Interviewer: The target is the endodeoxyribonuclease RusA: MTYAGEVRGQGRPRFARSGHAYKDAASRAYEERLAQCWVEQSGACFDGPVRVSVSVWRHLPRSKPKGVTEEPDTLKPDADNIAKAVLDALNGVAWRDDSQVVALSVRKFPRRRVPTDTDILYVVVESEEL

The starting design is a 90-residue minibinder: MSEKEIKAIINHLKSQLEFLEKIYNYLVENKDDDGVFKGEEEMFKIFIEGAERAFKRLKKAGMDKDPEVVSLRKKILDLYNDFKKLKRSR

Predicted structure:
């Protein structure tokens, strides 16, 4: 799956007056966009163990001097929060339950200069066959 | 491998071809900027490697001679060859 757009991480849970945790509307909307992207580009729902790989390429902030062409992506959202948002979005979509994910890797590649300020989230899901 | 899984791999490869074409066009536009070219080159190679793994899975499923799969593989390989030619011309 290749998602072109703002890459988000999982936010902190919000709480209802009842004390139950819930997810805000922006986080739900982001997860819905990721799920729709998966359905359109792959549509597989795996029944067995899977490996998940998450790759992120984000653009350089416009405030950076023009001589800077790339830099390590050490800005928020954090890699673990990016991966959690992906897992939550694809749970019940690309697999039936998160327990099926037996390996998870995530990498934030160096930010680079692009003409459109376009960010890329690249997700690969593969069956874990021994 | 199910027919549904095979179809999903083929759809994934079609989407990867679209993104590879966009990356290639950007590399052409920025061939004289070493920093930009180097950054986008890494992304291009990772997408090519992903496509190669997908074709290996299709071959294991007996789909390596399907006309749609053959056409997708040719287009992706042609684009990779174009990338290599572009890299040599820098």
């Amino acid at each position: 799956m290749t998602y072109a757009g703002e890459v988000r991480g999982q936010g902190r849970p919000r709480f209802a007056r009842s004390g139950h945790a819930y997810k805000d509307a922006a986080s739900r909307a982001y997860e819905e966009r990721l799920a729709q992207c998966w359905v359109e580009q792959s549509g597989a729902c795996f029944d067995g163990p899977v490996r998940v790989s998450v790759s992120v390429w984000r653009h350089l902030p416009r405030s950076k001097p023009k001589g800077v062409t790339e830099e390590p992506d050490t800005l928020k959202p954090d890699a673990d929060n990016i991966a959690k948002a992906v897992l939550d979005a694809l749970n019940g979509v690309a697999w039936r339950d998160d327990s099926q994910v037996v390996a998870l890797s995530v990498r934030k590649f160096p930010r680079r200069r692009v003409p459109t300020d376009t960010d890329i989230l690249y997700v690969v899901v593969e069956s874990e066959e021994l | 491998m199910s027919e549904k899984e095979i179809k999903a791999i083929i759809n994934h490869l079609k989407s990867q071809l679209e993104f590879l074409e966009k990356i290639y066009n950007y590399l052409v536009e920025n061939k004289d900027d070493d920093g930009v070219f180097k950054g986008e080159e890494e992304m291009f190679k990772i997408f090519i490697e992903g496509a190669e793994r997908a074709f290996k899975r299709l071959k294991k499923a007996g789909m390596d001679k399907d006309p749609e799969v053959v056409s997708l593989r040719k287009k992706i390989l042609d684009l990779y060859n174009d990338f290599k030619k572009l890299k040599r011309s820098r």

How does it sit?

Designer: Two helices make the contacts. The first reaches from target A44 and Q41 across to V114 and P115. The second covers target strand residues W57 and Y122, with salt bridges on either side. All structures and binding changes here are computed predictions, not measurements.

Interviewer: Binder Y26, in the first helix, rests on target loop residues V114 and P115. Should Y26F be considered a gain-of-binding variant?

Designer: No, predicted binding is about neutral, so tyrosine stays. Phenylalanine keeps both contacts, suggesting the hydroxyl adds little.

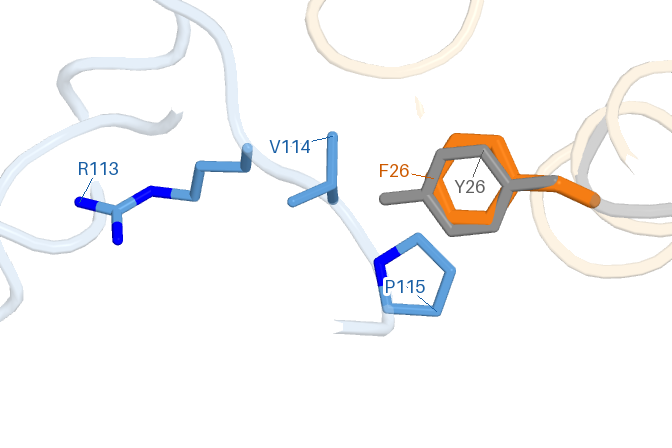
Y26F beside target V114 and P115, with the old side chain gray, the new one orange and target residues blue. Dashes in these pictures mark polar contacts in a single prediction; the text goes by what most predictions agree on, which may be fewer bonds.

Interviewer: If Y26H, at that same loop, were the only difference, would binding remain the same?

Designer: Yes, roughly, in the prediction, and the edit is not kept. Histidine touches only target P115, so the V114 contact seems dispensable.

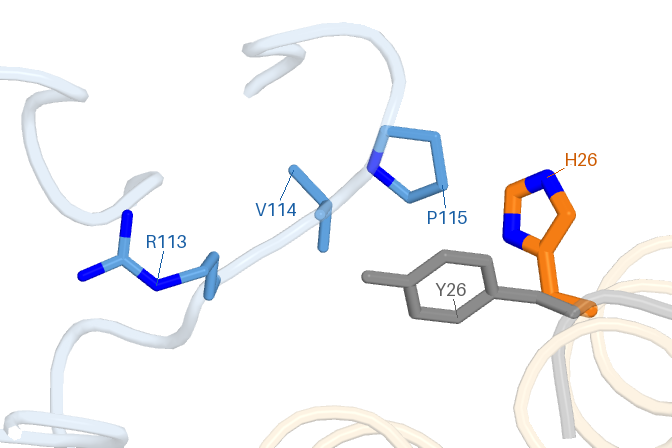
Y26H beside target V114 and P115.

Interviewer: In the second helix, binder I46 lies against target W57, F109 and Y122. Does I46V strengthen or weaken the complex?

Designer: It strengthens the modelled complex, and this becomes the working design. Valine keeps all three contacts with one carbon fewer, perhaps fitting more comfortably among the rings. Elsewhere, binder E5 meets target F46, while binder E42 approaches the like-charged target E70.

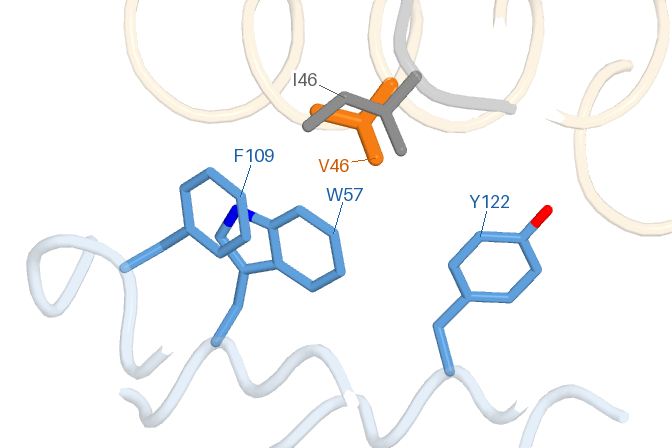
I46V among target W57, F109 and Y122.

Interviewer: Next door, binder F47 touches target T2, W57 and Y122. Is F47Y a gain-of-binding variant?

Designer: Yes, the predicted gain is large, and the edit is carried forward. Tyrosine retains the aromatic contacts and hydrogen-bonds to target T2, a likely source of the gain. Binder E42 also leaves target E70 and binder Y26 contacts target V114, although binder S15 loses a hydrogen bond to the target's Q41 backbone.

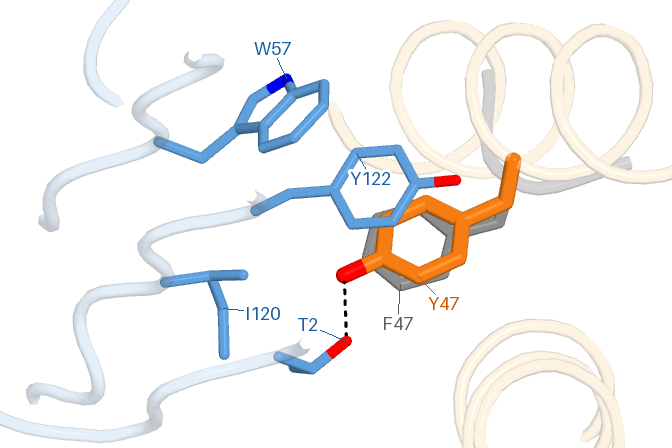
F47Y with target T2, W57, I120 and Y122.

Interviewer: That first-helix S15 sits against Q41 in a target helix. With S15D alone, would binding remain the same?

Designer: No, it is predicted to fall sharply, so serine stays. The variant cannot be placed reliably on the target. A charged group may be hard to accommodate so near the target backbone.

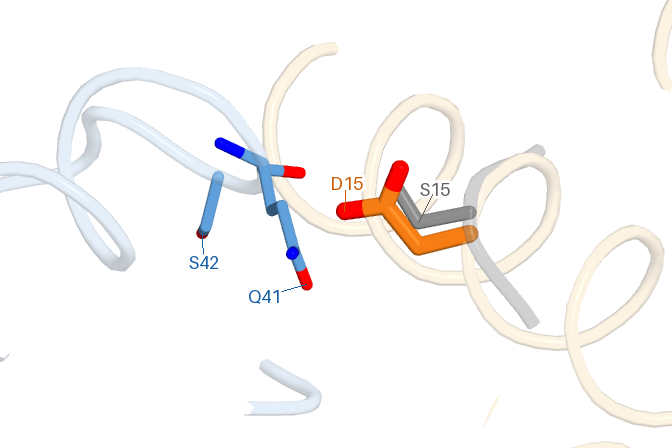
S15D, laid onto the earlier design's pose, near target Q41 and S42.

Interviewer: One turn along, binder F19 covers target strand residues T2 and I120. Does F19M strengthen or weaken the complex?

Designer: It weakens it, by prediction. Methionine reaches both partners, but a flexible chain probably covers them less well than a flat ring.

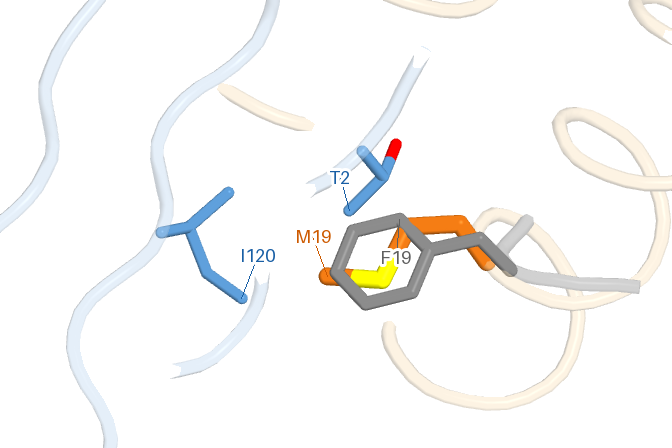
F19M against target T2 and I120.

Interviewer: Should F19V, facing the same pair, count as a gain?

Designer: No, it loses predicted binding. Valine touches target T2 but seems too short for I120. Binder R57 also loses its hydrogen bond to the backbone of target S127. Phenylalanine stays.

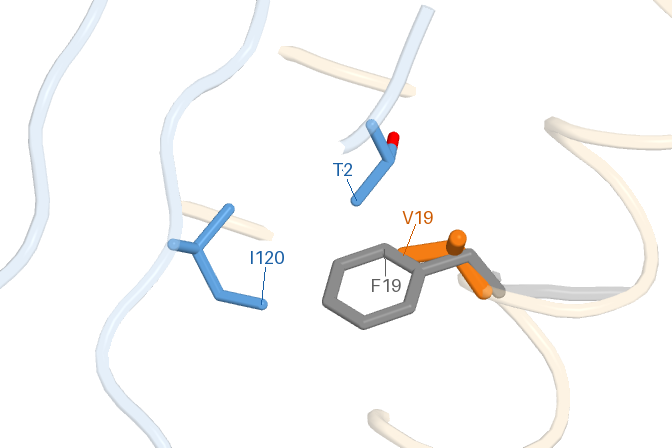
F19V near target T2 and I120.

Interviewer: Binder Y47 bonds to target T2 and leans on W57 and Y122. Would Y47M leave binding the same?

Designer: No, computed binding decreases. Methionine keeps only Y122, probably because it lacks both ring and hydroxyl. The hydrogen bond from binder Q16 to target Y122 also disappears.

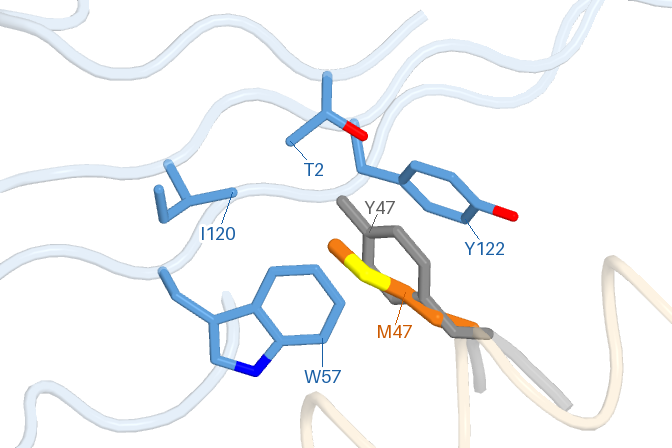
Y47M with target T2, W57, I120 and Y122.

Interviewer: Further along the second helix, binder R53 forms a salt bridge with target E126. Does R53N strengthen or weaken the complex?

Designer: It weakens the predicted complex. Short, neutral asparagine finds no lasting partner, and the bridge from binder K60 to target E129 goes too. This acidic stretch appears to favor positive charge.

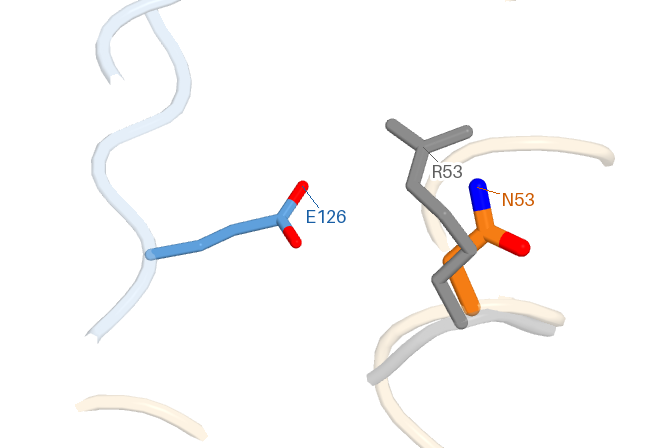
R53N near target E126.

Interviewer: Early in the first helix, binder A8 touches target loop residue A44. Is A8N a gain-of-binding variant?

Designer: No, modelled binding drops. Asparagine still touches A44, and binder S15 regains its bond to target Q41, so the contacts don't explain the loss.

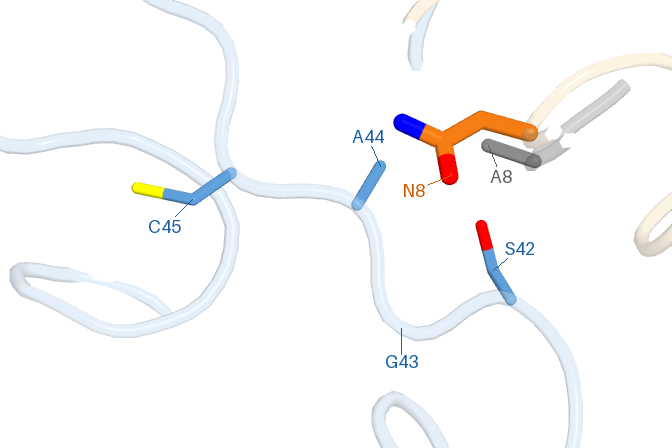
A8N beside target S42, G43, A44 and C45.

Interviewer: Back to binder F19, over target T2 and I120. If F19Y were the only difference, would binding hold steady?

Designer: No, it is expected to decrease. Tyrosine keeps T2 but loses I120. Its hydroxyl may shift the ring away from that nonpolar side chain.

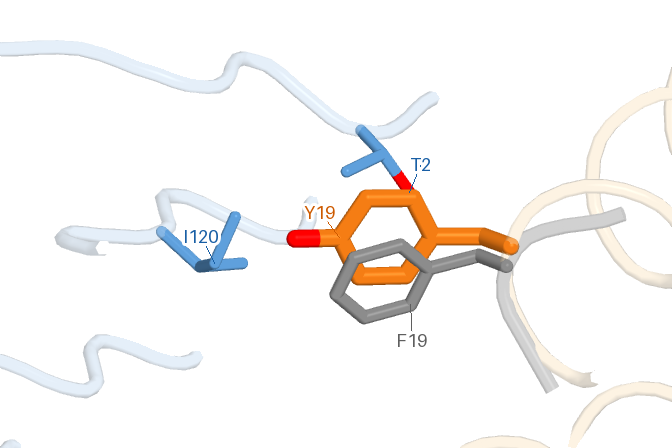
F19Y near target T2 and I120.

Interviewer: Binder E42, in the second helix, pairs with target R107 and rests on F109. Does E42K strengthen or weaken the complex?

Designer: It weakens it in the prediction. Lysine gives up both contacts for a salt bridge with target E70, which apparently cannot make up for them.

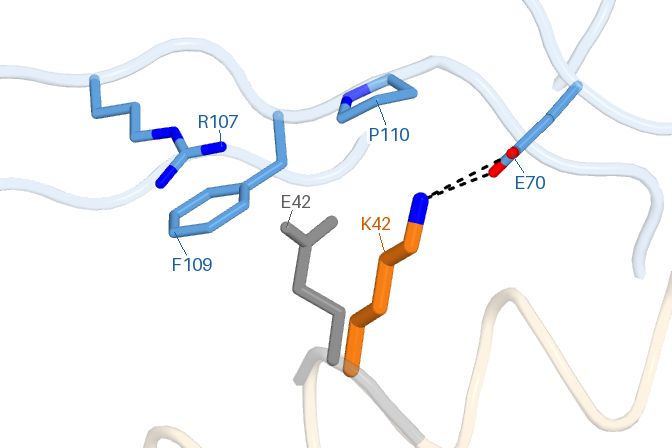
E42K among target E70, R107, F109 and P110.

Interviewer: Its neighbor, binder M43, nestles against target W57 and I120. Should M43Y be considered a gain?

Designer: No, the predicted loss is large. No dependable bound arrangement emerges, so I can only suggest that a rigid, bulky ring fits poorly where methionine can bend.

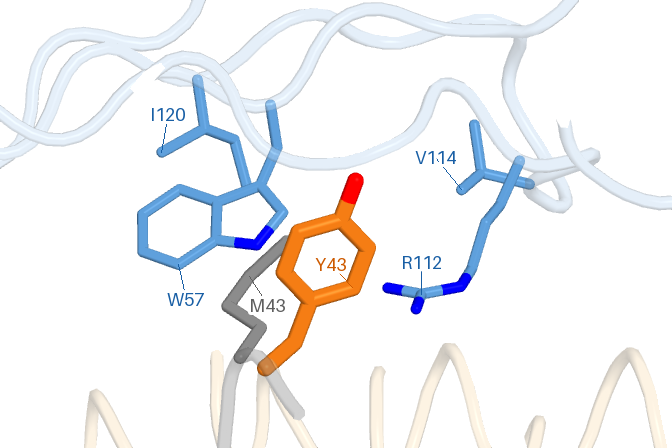
M43Y with target W57, R112, V114 and I120.

Interviewer: Would binding remain the same with Y47W, replacing the binder tyrosine that meets target T2, W57 and Y122?

Designer: No, computed binding falls steeply. Tryptophan keeps all three partners and even hydrogen-bonds to T2, though binder K60 loses its bridge to target E129. The local contacts don't explain such a drop; the larger ring might displace the helix.

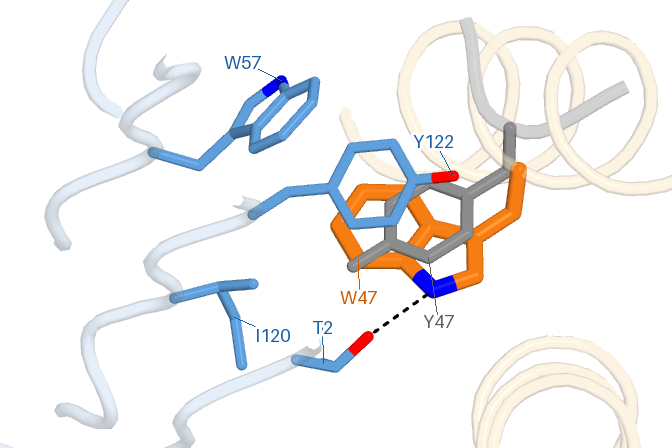
Y47W with target T2, W57, I120 and Y122.

Interviewer: Binder E40, also in the second helix, makes a salt bridge with target loop residue R112. Does E40Y strengthen or weaken the complex?

Designer: It weakens the modelled complex. The new tyrosine lies on target V114, which binder Y26 stops touching. The variant seems to spend a charge pair just to swap one contact for another.

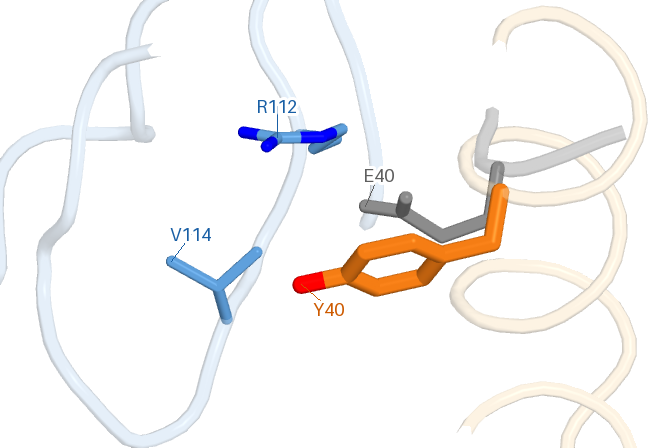
E40Y near target R112 and V114.

Interviewer: Earlier in that helix, binder G35 only grazes target T69. Is G35Q a gain-of-binding variant?

Designer: No, it is predicted to lose binding. Glutamine contacts target T69 and R113 and hydrogen-bonds to R113, which leaves the loss unexplained. Glycine may allow a backbone shape that glutamine strains.

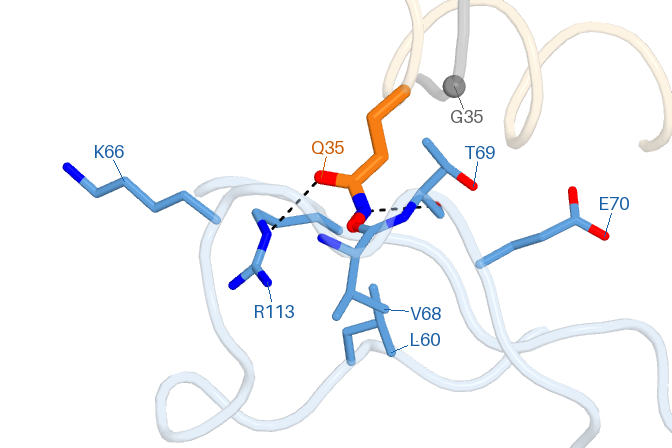
G35Q near target T69, E70 and R113.

Interviewer: If R53F replaced the binder arginine paired with target E126, would binding stay the same?

Designer: No, a large decrease is predicted. Phenylalanine lies against E126 without balancing its charge. Shielding a carboxylate from water may be why it costs more than asparagine does.

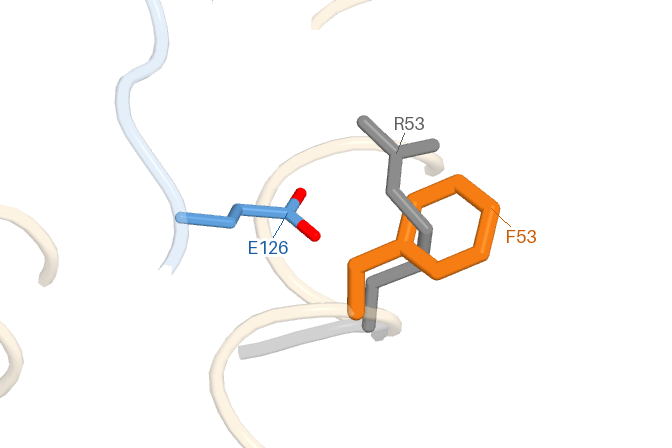
R53F beside target E126.

Interviewer: In the working design, first-helix H12 just brushes target M1, Q41 and Y122. Does H12E strengthen or weaken the complex?

Designer: It strengthens the predicted complex, and the edit is kept. Binder E12 makes a backbone-to-backbone hydrogen bond with target Q41, while binder Q16 and R57 lose their bonds to target Y122 and S127, respectively. Histidine makes that same backbone bond in the starting design, so glutamate's benefit may be indirect, through how the helix settles.

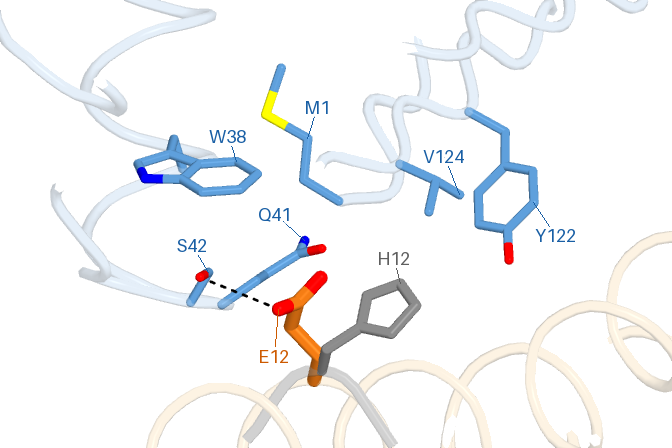
H12E near target M1, W38, Q41 and Y122.

Interviewer: Which design comes out best overall?

Designer: H12E/I46V/F47Y, which has a confidently modelled interface and is predicted to bind far better than the start: MSEKEIKAIINELKSQLEFLEKIYNYLVENKDDDGVFKGEEEMFKVYIEGAERAFKRLKKAGMDKDPEVVSLRKKILDLYNDFKKLKRSR

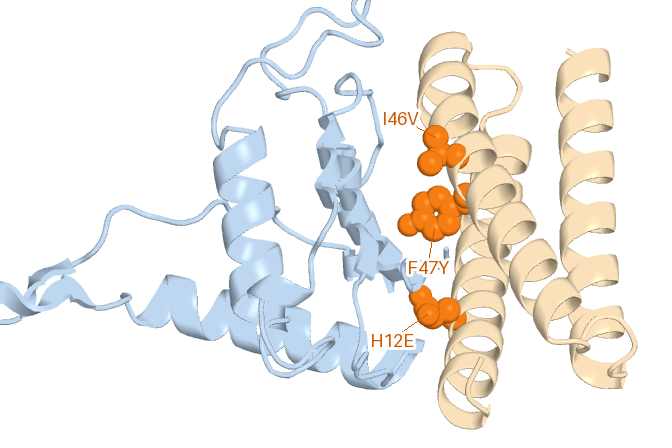
The final complex, with the target pale blue, the binder pale orange and the side chains of H12E/I46V/F47Y as orange spheres.

Interviewer: What does this target want from a binder?

Designer: The predictions favor a closely fitted, mostly nonpolar center over target T2, W57, I120 and Y122. On the binder, that means phenylalanine at 19, flexible methionine at 43, compact valine at 46, and tyrosine at 47 for both its ring and its hydrogen bond. Around it, they favor complementary charges: binder E40, E42 and R53 facing target R112, R107 and E126. Glutamate is preferred to histidine at binder position 12, while 26 accepts several rings.

They disfavor bulkier rings at binder positions 43 and 47, aspartate at 15, amide side chains in place of the small residues at 8 and 35, and giving up any of those three salt bridges, even for a new contact.